Mutating a minibinder against SitA

The target is SitA, the periplasmic-binding protein of a manganese ABC transporter from Bacilli: MIAKDPKNKEFYTKNLTSYINKLDKLDQEAKQKFSKIPENKKLIVTSEGCFKYFSKAYGVPSAYIWEINTEEEGTPEQTTSLVRKLKEGPTPSALFVESSVDDRPMKTISKETGISIYSKIFTDSIANKGEEGDSYYSMMKWNLDKIAEGLSQ

The starting minibinder is: SLFFYARMELMLVKEVLEIAKEDEDEDPEVVRKVIEEALASLREEAAEFAEEVAEEAGKKKKEDDEFARKEAEFFREMEEVEKEAEEFLASLQ

The two are predicted to dock like this:
């Protein structure tokens, strides 16, 4: 039996078992990276409150500017509240903005806290065909990699 | 949005089906297990999503036609994907 070559991308795209192993490896690697983030920096900050499941799966608390399904998005009160929360802690090294959301409220948070917006993340739609994040694997890989990189700075 | 993880699981089932249909060398029992596990995960996420929608409606916060339309679209797509997956699983016999 010929040993599997983990660099054979064509094999991974044509074999269901290899695809599932790739997803499992991505998940395991993400969990390892998140486990190394200090608790005082372990916070994913996004515009909308839509990361409840991520927080449960990876043990990373979340904070946000506004609740989903709200009529008011990015009010001064919401912005001020998040800035205060970030000053009390945890205080992450990175902020994130959903690809489908107006980034101006998060830019205000970034300016007031000095924490940079590290990357966009996907929450409602995949990237355009042929771009990074245009499939389940590539979208999950993008999100997990960018969050881990940003929070590990 | 509330839809994110449910839509991710839906996309996962779609991609798993696409690969499985092209992968003639894979053991049918492995294929069945993977698809059934993906469907179970999608159903679990969809149930959690439906539960969260019911909680938000109870707070008298929303009469948002766009949200209701997106919810209906998700479940319509889910039903189509589930049907396709079940038909494919039946064909493995």
């Amino acid at each position: 039996m010929i040993a599997k070559d983990p660099k054979n991308k064509e094999f991974y795209t044509k074999n269901l078992t290899s695809y599932i192993n790739k997803l499992d490896k991505l998940d395991q690697e993400a969990k390892q990276k998140f486990s190394k983030i200090p608790e005082n920096k372990k916070l994913i900050v996004t515009s909308e409150g839509c990361f409840k499941y991520f927080s449960k799966a990876y043990g990373v608390p979340s904070a946000y500017i506004w609740e989903i399904n709200t009529e008011e998005e990015g009010t001064p009160e919401q912005t001020t509240s998040l800035v205060r929360k970030l000053k009390e802690g945890p205080t992450p090294s990175a902020l994130f903005v959903e690809s489908s959301v107006d980034d101006r409220p998060m830019k205000t948070i970034s300016k007031e806290t000095g924490i940079s917006i590290y990357s966009k993340i996907f929450t409602d739609s995949i990237a355009n065909k042929g771009e990074e994040g245009d499939s389940y694997y590539s979208m999950m890989k993008w999100n997990l990699d960018k969050i881990a990189e940003g929070l590990s700075q | 949005s509330l839809f994110f993880y449910a839509r991710m699981e839906l996309m996962l089932v779609k991609e798993v089906l696409e690969i499985a249909k092209e992968d003639e060398d894979e053991d049918p029992e492995v294929v069945r297990k993977v698809i059934e596990e993906a469907l179970a995960s999608l159903r679990e996420e969809a149930a959690e999503f439906a539960e969260e929608v019911a909680e938000e409606a109870g707070k008298k916060k929303k009469e948002d036609d766009e949200f209701a339309r997106k919810e209906a679209e998700f479940f319509r797509e889910m039903e189509e994907v589930e049907k396709e997956a079940e038909e494919f699983l039946a064909s493995l016999q």

All structures and binding outcomes here are predictions, untested by experiment.

The first mutant is Met11Leu/Ile19Val/Asp64Ser. Binder Met11 lies against target Ile126, Ser135, Tyr136 and Met139, and Ile19 against target Asn15, Leu16 and Tyr19; Asp64 has no steady partner. By the model's reckoning, the mutant binds about as well as the start, which remains the running best. Leu11 only grazes the target, while Val19 keeps isoleucine's neighbors, suggesting that a smaller branched side chain suffices.

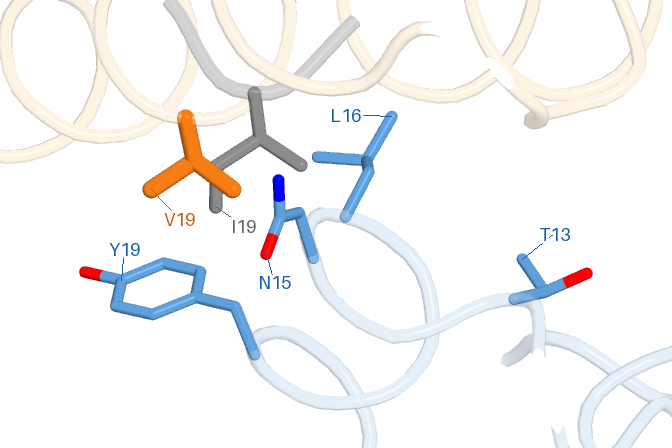
Ile19Val beside target Asn15, Leu16 and Tyr19, with the old side chain gray, the new orange and target residues blue. These views use one predicted model apiece and draw its polar contacts as dashes; the text counts only contacts that most of the models share.

In Tyr5Arg/Leu12Met/Glu48Met, binder Tyr5 starts against target Tyr53 and Phe54, Leu12 against target Tyr136, and Glu48 near target Tyr53. Versus the running best, predicted binding is far weaker. No reliable complex emerges, so contacts cannot explain the loss.

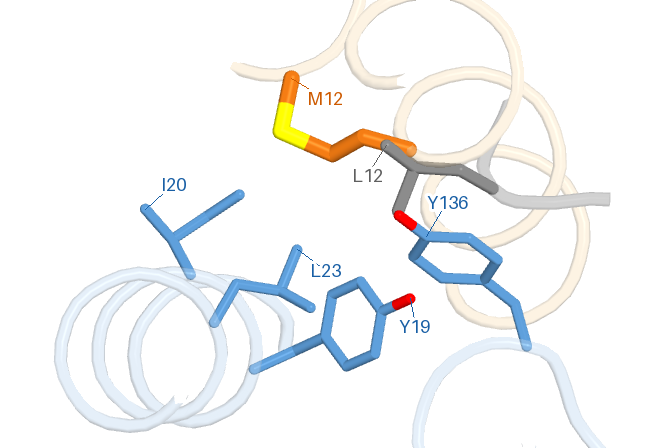
Leu12Met near target Tyr19, Ile20, Leu23 and Tyr136.

Asp23Ser/Lys70Arg changes an aspartate that touches target Asn15 and hydrogen-bonds to the Leu16 backbone, plus an unengaged lysine. For predicted binding, the pair is beneficial, and becomes the running best. Ser23 bonds to the backbone of target Lys14 and Leu16, and Arg70 forms a salt bridge with target Asp124. Either polar gain could be responsible.

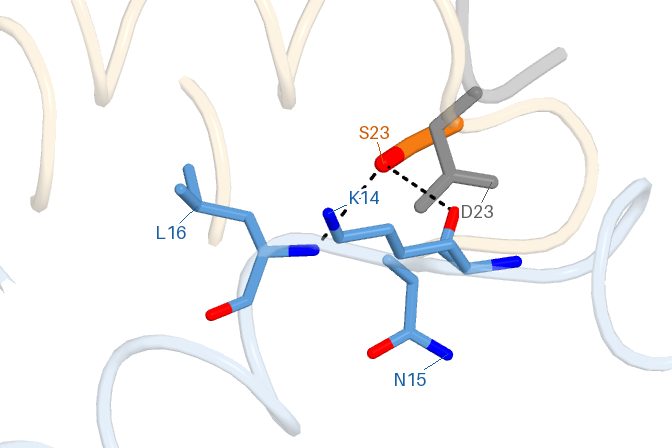
Asp23Ser beside target Lys14, Asn15 and Leu16.

Next is Phe3Leu/Glu15Ser/Glu26Ala/Glu48Ala. Binder Glu15 hydrogen-bonds to target Tyr19 and the Tyr136 and Tyr137 backbone, and Glu26 to target Leu16 and Thr17. Phe3 grazes target Asp124; binder Glu48 is unengaged. If these mutations go ahead, the running best is expected to remain far superior. The binder shifts and both hydrogen-bond networks vanish, suggesting that those glutamates are anchors.

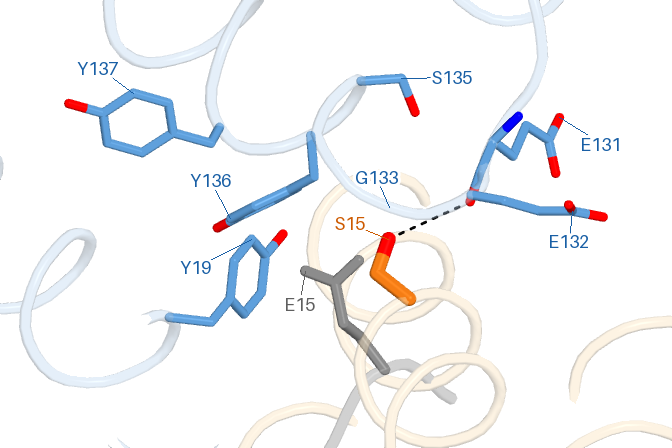
Glu15Ser near target Tyr19, Tyr136 and Tyr137.

Phe4Asn/Leu12Glu/Ser23Tyr/Glu26Asp alters the ring against target Cys50, Phe51 and Thr123, the leucine on target Tyr136, and two residues bonding to the target's Lys14–Thr17 stretch. The model makes this a much weaker binder than the running best. Tyr23 loses serine's hydrogen bonds, Asn4 leaves target Cys50 and Phe51, and Glu12 puts charge against an aromatic ring. Each plausibly costs something.

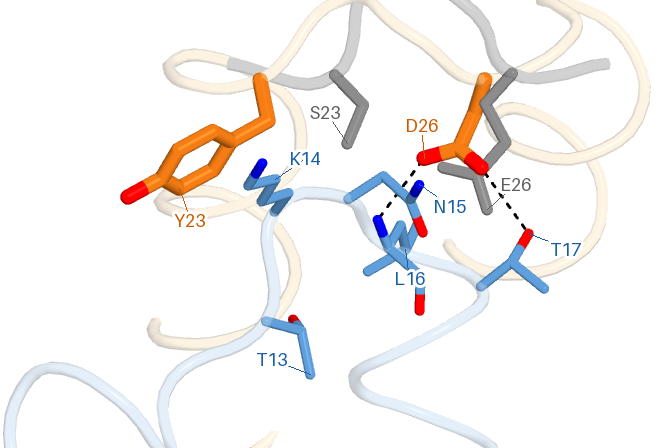
Ser23Tyr/Glu26Asp along target Thr13 to Thr17.

With Met11Pro/Glu15Ser/Glu56Asp, the old residues touch target Ile126 and Tyr136 (Met11), Tyr19, Tyr136 and Tyr137 (Glu15), and Asn69 (Glu56). Against the running best, modelled binding is weaker. The binder shifts, Asp56 disengages, and Ser15 bonds to target Tyr19 but misses the backbone. Serine is probably too short, and proline may distort the helix.

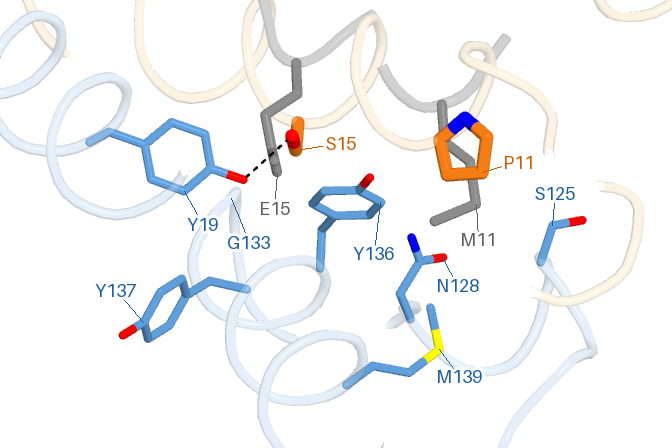
Met11Pro/Glu15Ser near target Tyr19, Tyr136 and Met139.

Leu12Glu/Glu22Asp/Glu26Gln replaces residues that respectively rest on target Tyr136, brush Lys14, and bond to Leu16 and Thr17. As far as computed binding goes, this is strongly detrimental. Gln26 retains a bond to target Thr17 but loses the backbone bonds, Asp22 disengages, and charged Glu12 probably suits target Tyr136 poorly.

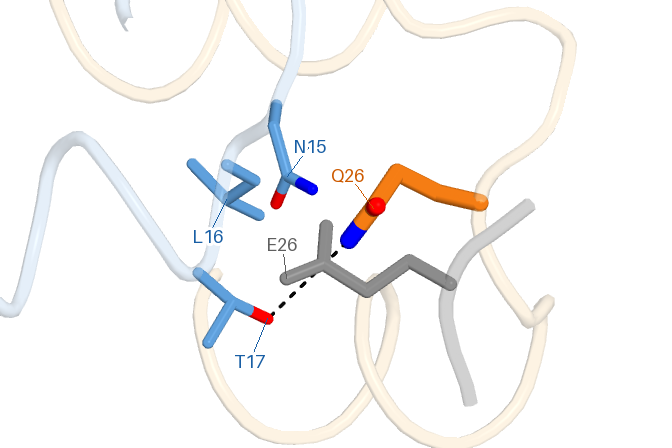
Glu26Gln beside target Asn15, Leu16 and Thr17.

Met11Gln/Leu12Glu/Ile19Pro changes first-helix residues that together cover target Ile126, Tyr136, Asn15, Leu16 and Tyr19. With these substitutions, the running best is predicted to stay far ahead. The model finds no dependable placement; lost hydrophobic surface and a helix-breaking proline are possible causes.

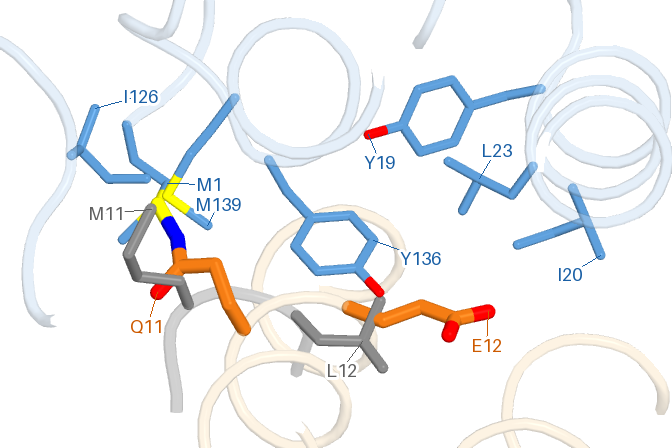
Met11Gln/Leu12Glu near target Ile126, Tyr136 and Met139.

In Val34Ile/Ile35Leu/Glu56Met, all on the second helix, Val34 meets target Leu16 and Ile20, Glu56 meets target Asn69, and Ile35 has no steady contact. The model rates this mutant a stronger binder, making it the running best. Ile34 keeps the same partners, Leu35 stays unengaged, and Met56 only brushes target Asn69. Isoleucine may fill the hydrophobic patch better, though the contacts do not settle it.

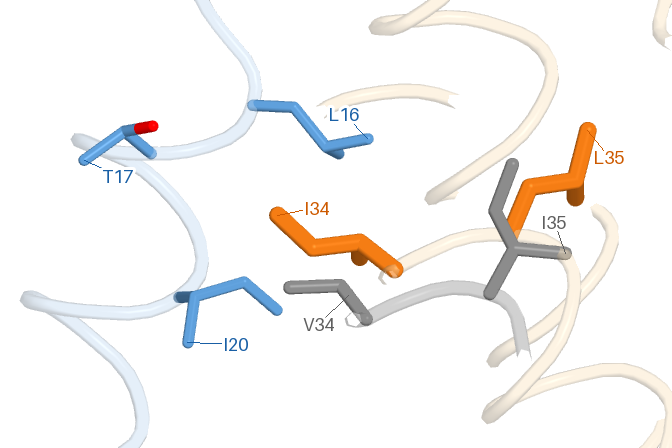
Val34Ile/Ile35Leu near target Leu16, Thr17 and Ile20.

Leu2Tyr/Phe4Met/Val16Pro/Ile19Val follows. Binder Leu2 skims target Ile68 and Asn69, Phe4 meets target Cys50, Phe51 and Thr123, and Val16 and Ile19 share target Leu16. Compared with the running best, the mutant is predicted to bind far more weakly. Met4 retains only target Thr123, and Pro16 trades target Leu16 for Tyr19, perhaps bending the helix.

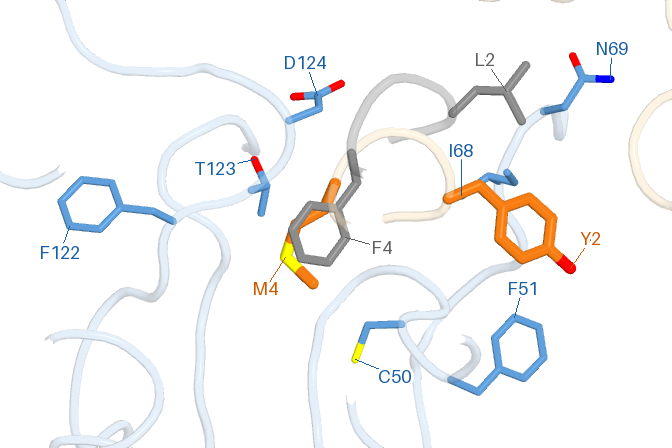
Leu2Tyr/Phe4Met near target Cys50, Phe51, Ile68 and Thr123.

Arg7Tyr/Leu12Phe/Val16Trp/Lys61Trp introduces four aromatics. Binder Leu12 and Val16 touch target Tyr136 and Leu16 respectively; the others lack steady contacts. The effect on modelled binding is severely detrimental. No convincing complex forms, possibly because the rings crowd binder positions 12 and 16.

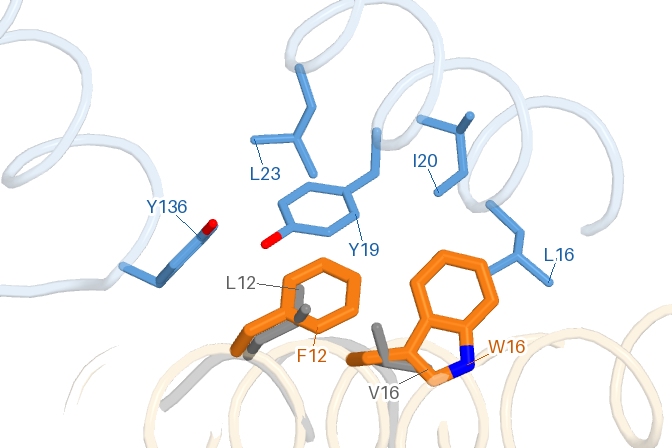
Leu12Phe/Val16Trp near target Leu16, Tyr19 and Tyr136.

In Ser1Lys/Ile19Tyr/Ala20Trp/Val30Thr, binder Ser1 initially bonds to target Glu48 and Asp124, and Ile19 touches target Asn15, Leu16 and Tyr19. Ala20 and Val30 graze target Leu16 and Thr17. If these changes are made, the running best should win by a wide predicted margin. Placement is again uncertain, so crowding around target Leu16 is only a guess.

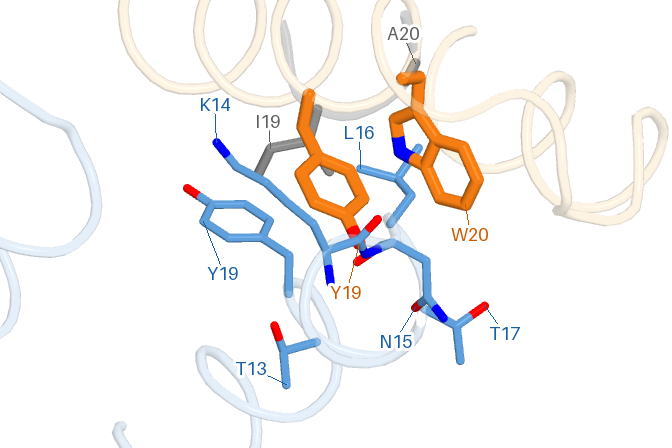
Ile19Tyr/Ala20Trp, laid onto the earlier design's pose, near target Asn15, Leu16 and Tyr19.

Tyr5Lys/Ile19Val/Glu45Asp/Glu66Arg changes a tyrosine that touches target Tyr53 and bonds to the Cys50 backbone, the isoleucine on target Asn15, Leu16 and Tyr19, and two unengaged glutamates. By the model's reckoning, it binds more strongly and becomes the running best. The binder shifts, with Lys5 still on target Tyr53 and Val19 on target Leu16 and Tyr19. Arg66 gains a salt bridge to target Glu48 and a bond to the Ser100 backbone, a likely but unisolated source of the gain.

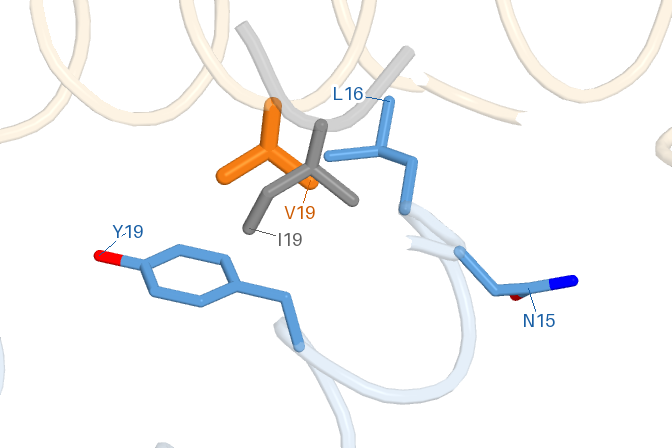
Ile19Val beside target Asn15, Leu16 and Tyr19.

Next comes Arg7Ile/Met11Pro/Val31Ile/Phe67Tyr. Binder Arg7 now bonds to the target Asp124 backbone, Met11 touches target Asp124, Ser125 and Met139, Val31 skims target Leu16, and Phe67 covers target Ile68 and Asn69. Versus the running best, computed binding is far weaker. The binder moves, Ile7 lacks the hydrogen bond, and Pro11 and Tyr67 lose partners. Proline may again strain the helix.

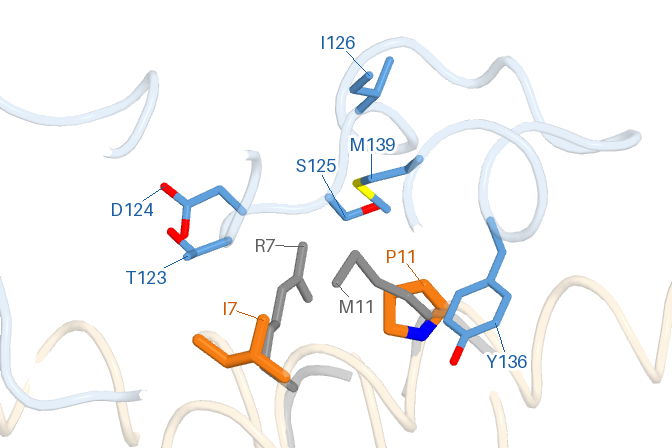
Arg7Ile/Met11Pro near target Asp124, Ser125 and Met139.

Lys5Leu/Glu15Asn/Glu22Trp/Phe67Leu replaces, in order, the partners of target Tyr53, of Tyr19, Tyr136 and Tyr137, of Lys14, and of Ile68 and Asn69. For predicted binding, it is highly detrimental. Asn15 keeps the bond to target Tyr19 but, like serine, misses the backbone, suggesting that glutamate's reach and charge matter. Trp22 also forfeits a salt bridge.

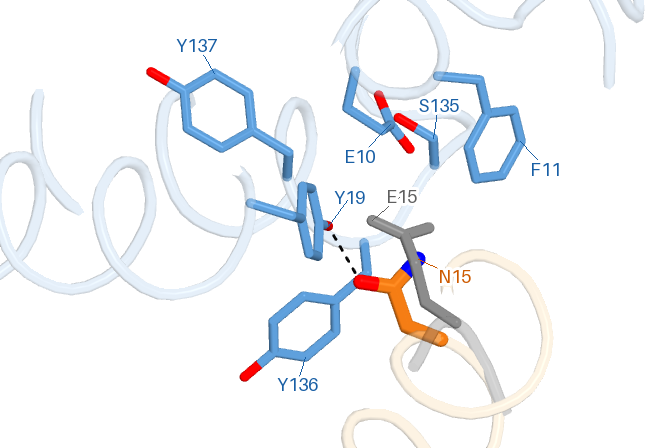
Glu15Asn near target Tyr19, Tyr136 and Tyr137.

Phe4Pro/Ala50Lys/Lys61Glu changes a ring touching target Cys50, Tyr53, Ile68, Thr123 and Asp124, plus two unengaged residues. If it goes ahead, the running best is roughly matched in predicted binding, and so is retained. Pro4 keeps the first three partners; proline is probably easier to accommodate near a helix's start.

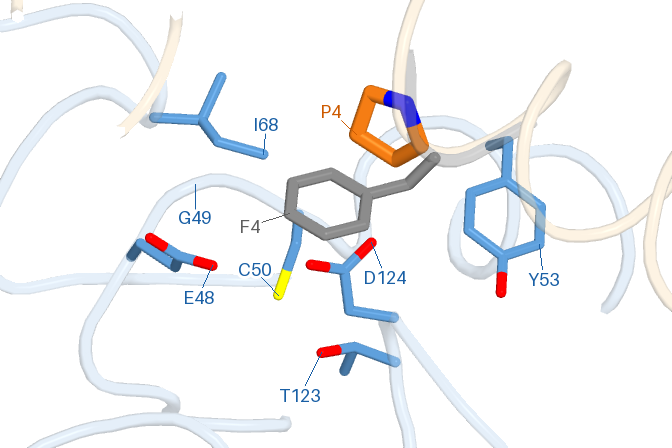
Phe4Pro near target Cys50, Tyr53 and Ile68.

In Met8Gln/Val16Leu/Lys61Glu, binder Met8 begins among target Tyr53, Met139 and Met140, Val16 touches target Leu16, and Lys61 is unengaged. The model judges this mutant weaker than the running best. Binder Leu16 adds contact with target Tyr19, but Gln8 retains only target Met139, suggesting that a polar amide suits this hydrophobic patch poorly.

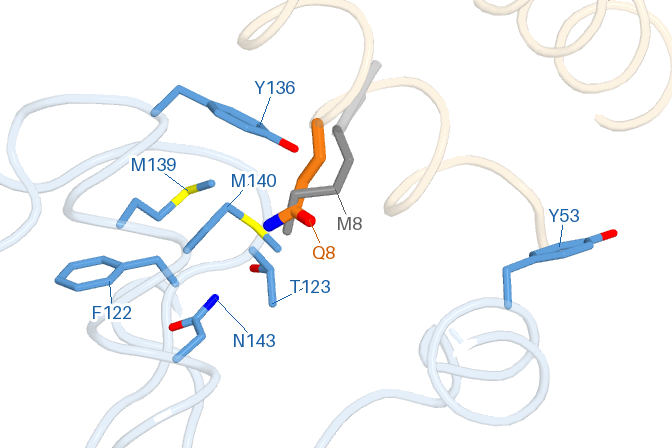
Met8Gln near target Tyr53, Met139 and Met140.

Met11Leu/Gly58Ala alters the methionine on target Asp124, Ser125 and Met139, and an unengaged glycine. Mutant and running best are predicted to bind about equally, so neither mutation is kept. Leu11 retains only target Ser125, suggesting that methionine's extra contacts contribute little.

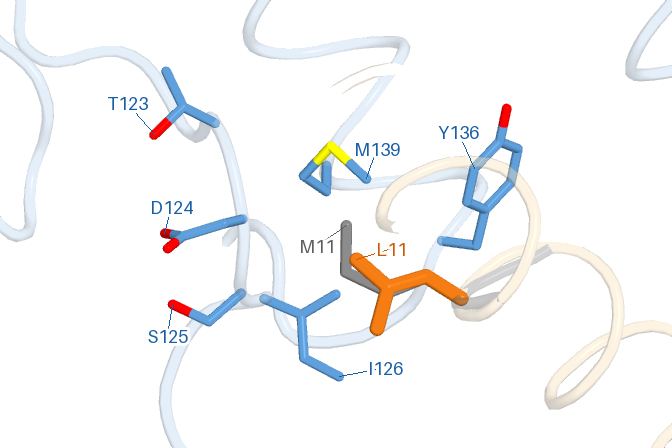
Met11Leu near target Asp124, Ser125 and Met139.

The overall best, predicted to bind far better than the start, carries Tyr5Lys/Ile19Val/Asp23Ser/Val34Ile/Ile35Leu/Glu45Asp/Glu56Met/Glu66Arg/Lys70Arg: SLFFKARMELMLVKEVLEVAKESEDEDPEVVRKILEEALASLREDAAEFAEEVAEMAGKKKKEDDRFARREAEFFREMEEVEKEAEEFLASLQ

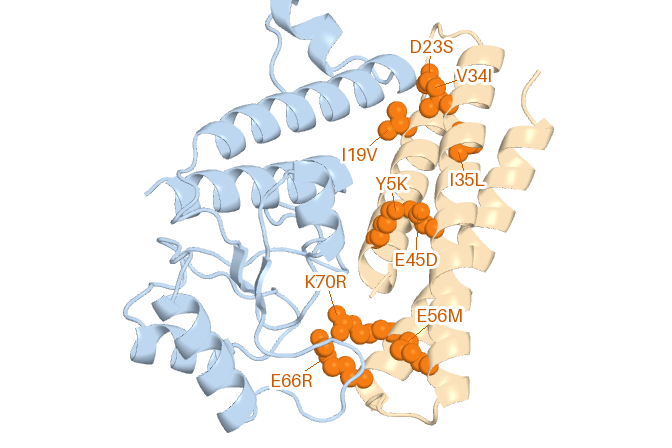
The final complex, with the target pale blue, the binder pale orange and mutated side chains as orange spheres.

The predictions favor a hydrophobic binder face: Met8 against target Tyr53, Met139 and Met140, Leu12 against target Tyr136, and compact, branched Val16, Val19 and Ile34 around target Leu16. They also favor glutamates at binder positions 15 and 26 to hydrogen-bond to the target backbone, and arginines at 66 and 70 to pair with target Glu48 and Asp124. Binder position 11 tolerates leucine, and position 4 proline. Because mutations came in groups, individual roles remain inferences, but the predictions favor avoiding proline deeper in the first helix, polar residues at 8 or 12, shorter side chains at 15, and bulky aromatics at 12, 16, 19 or 20.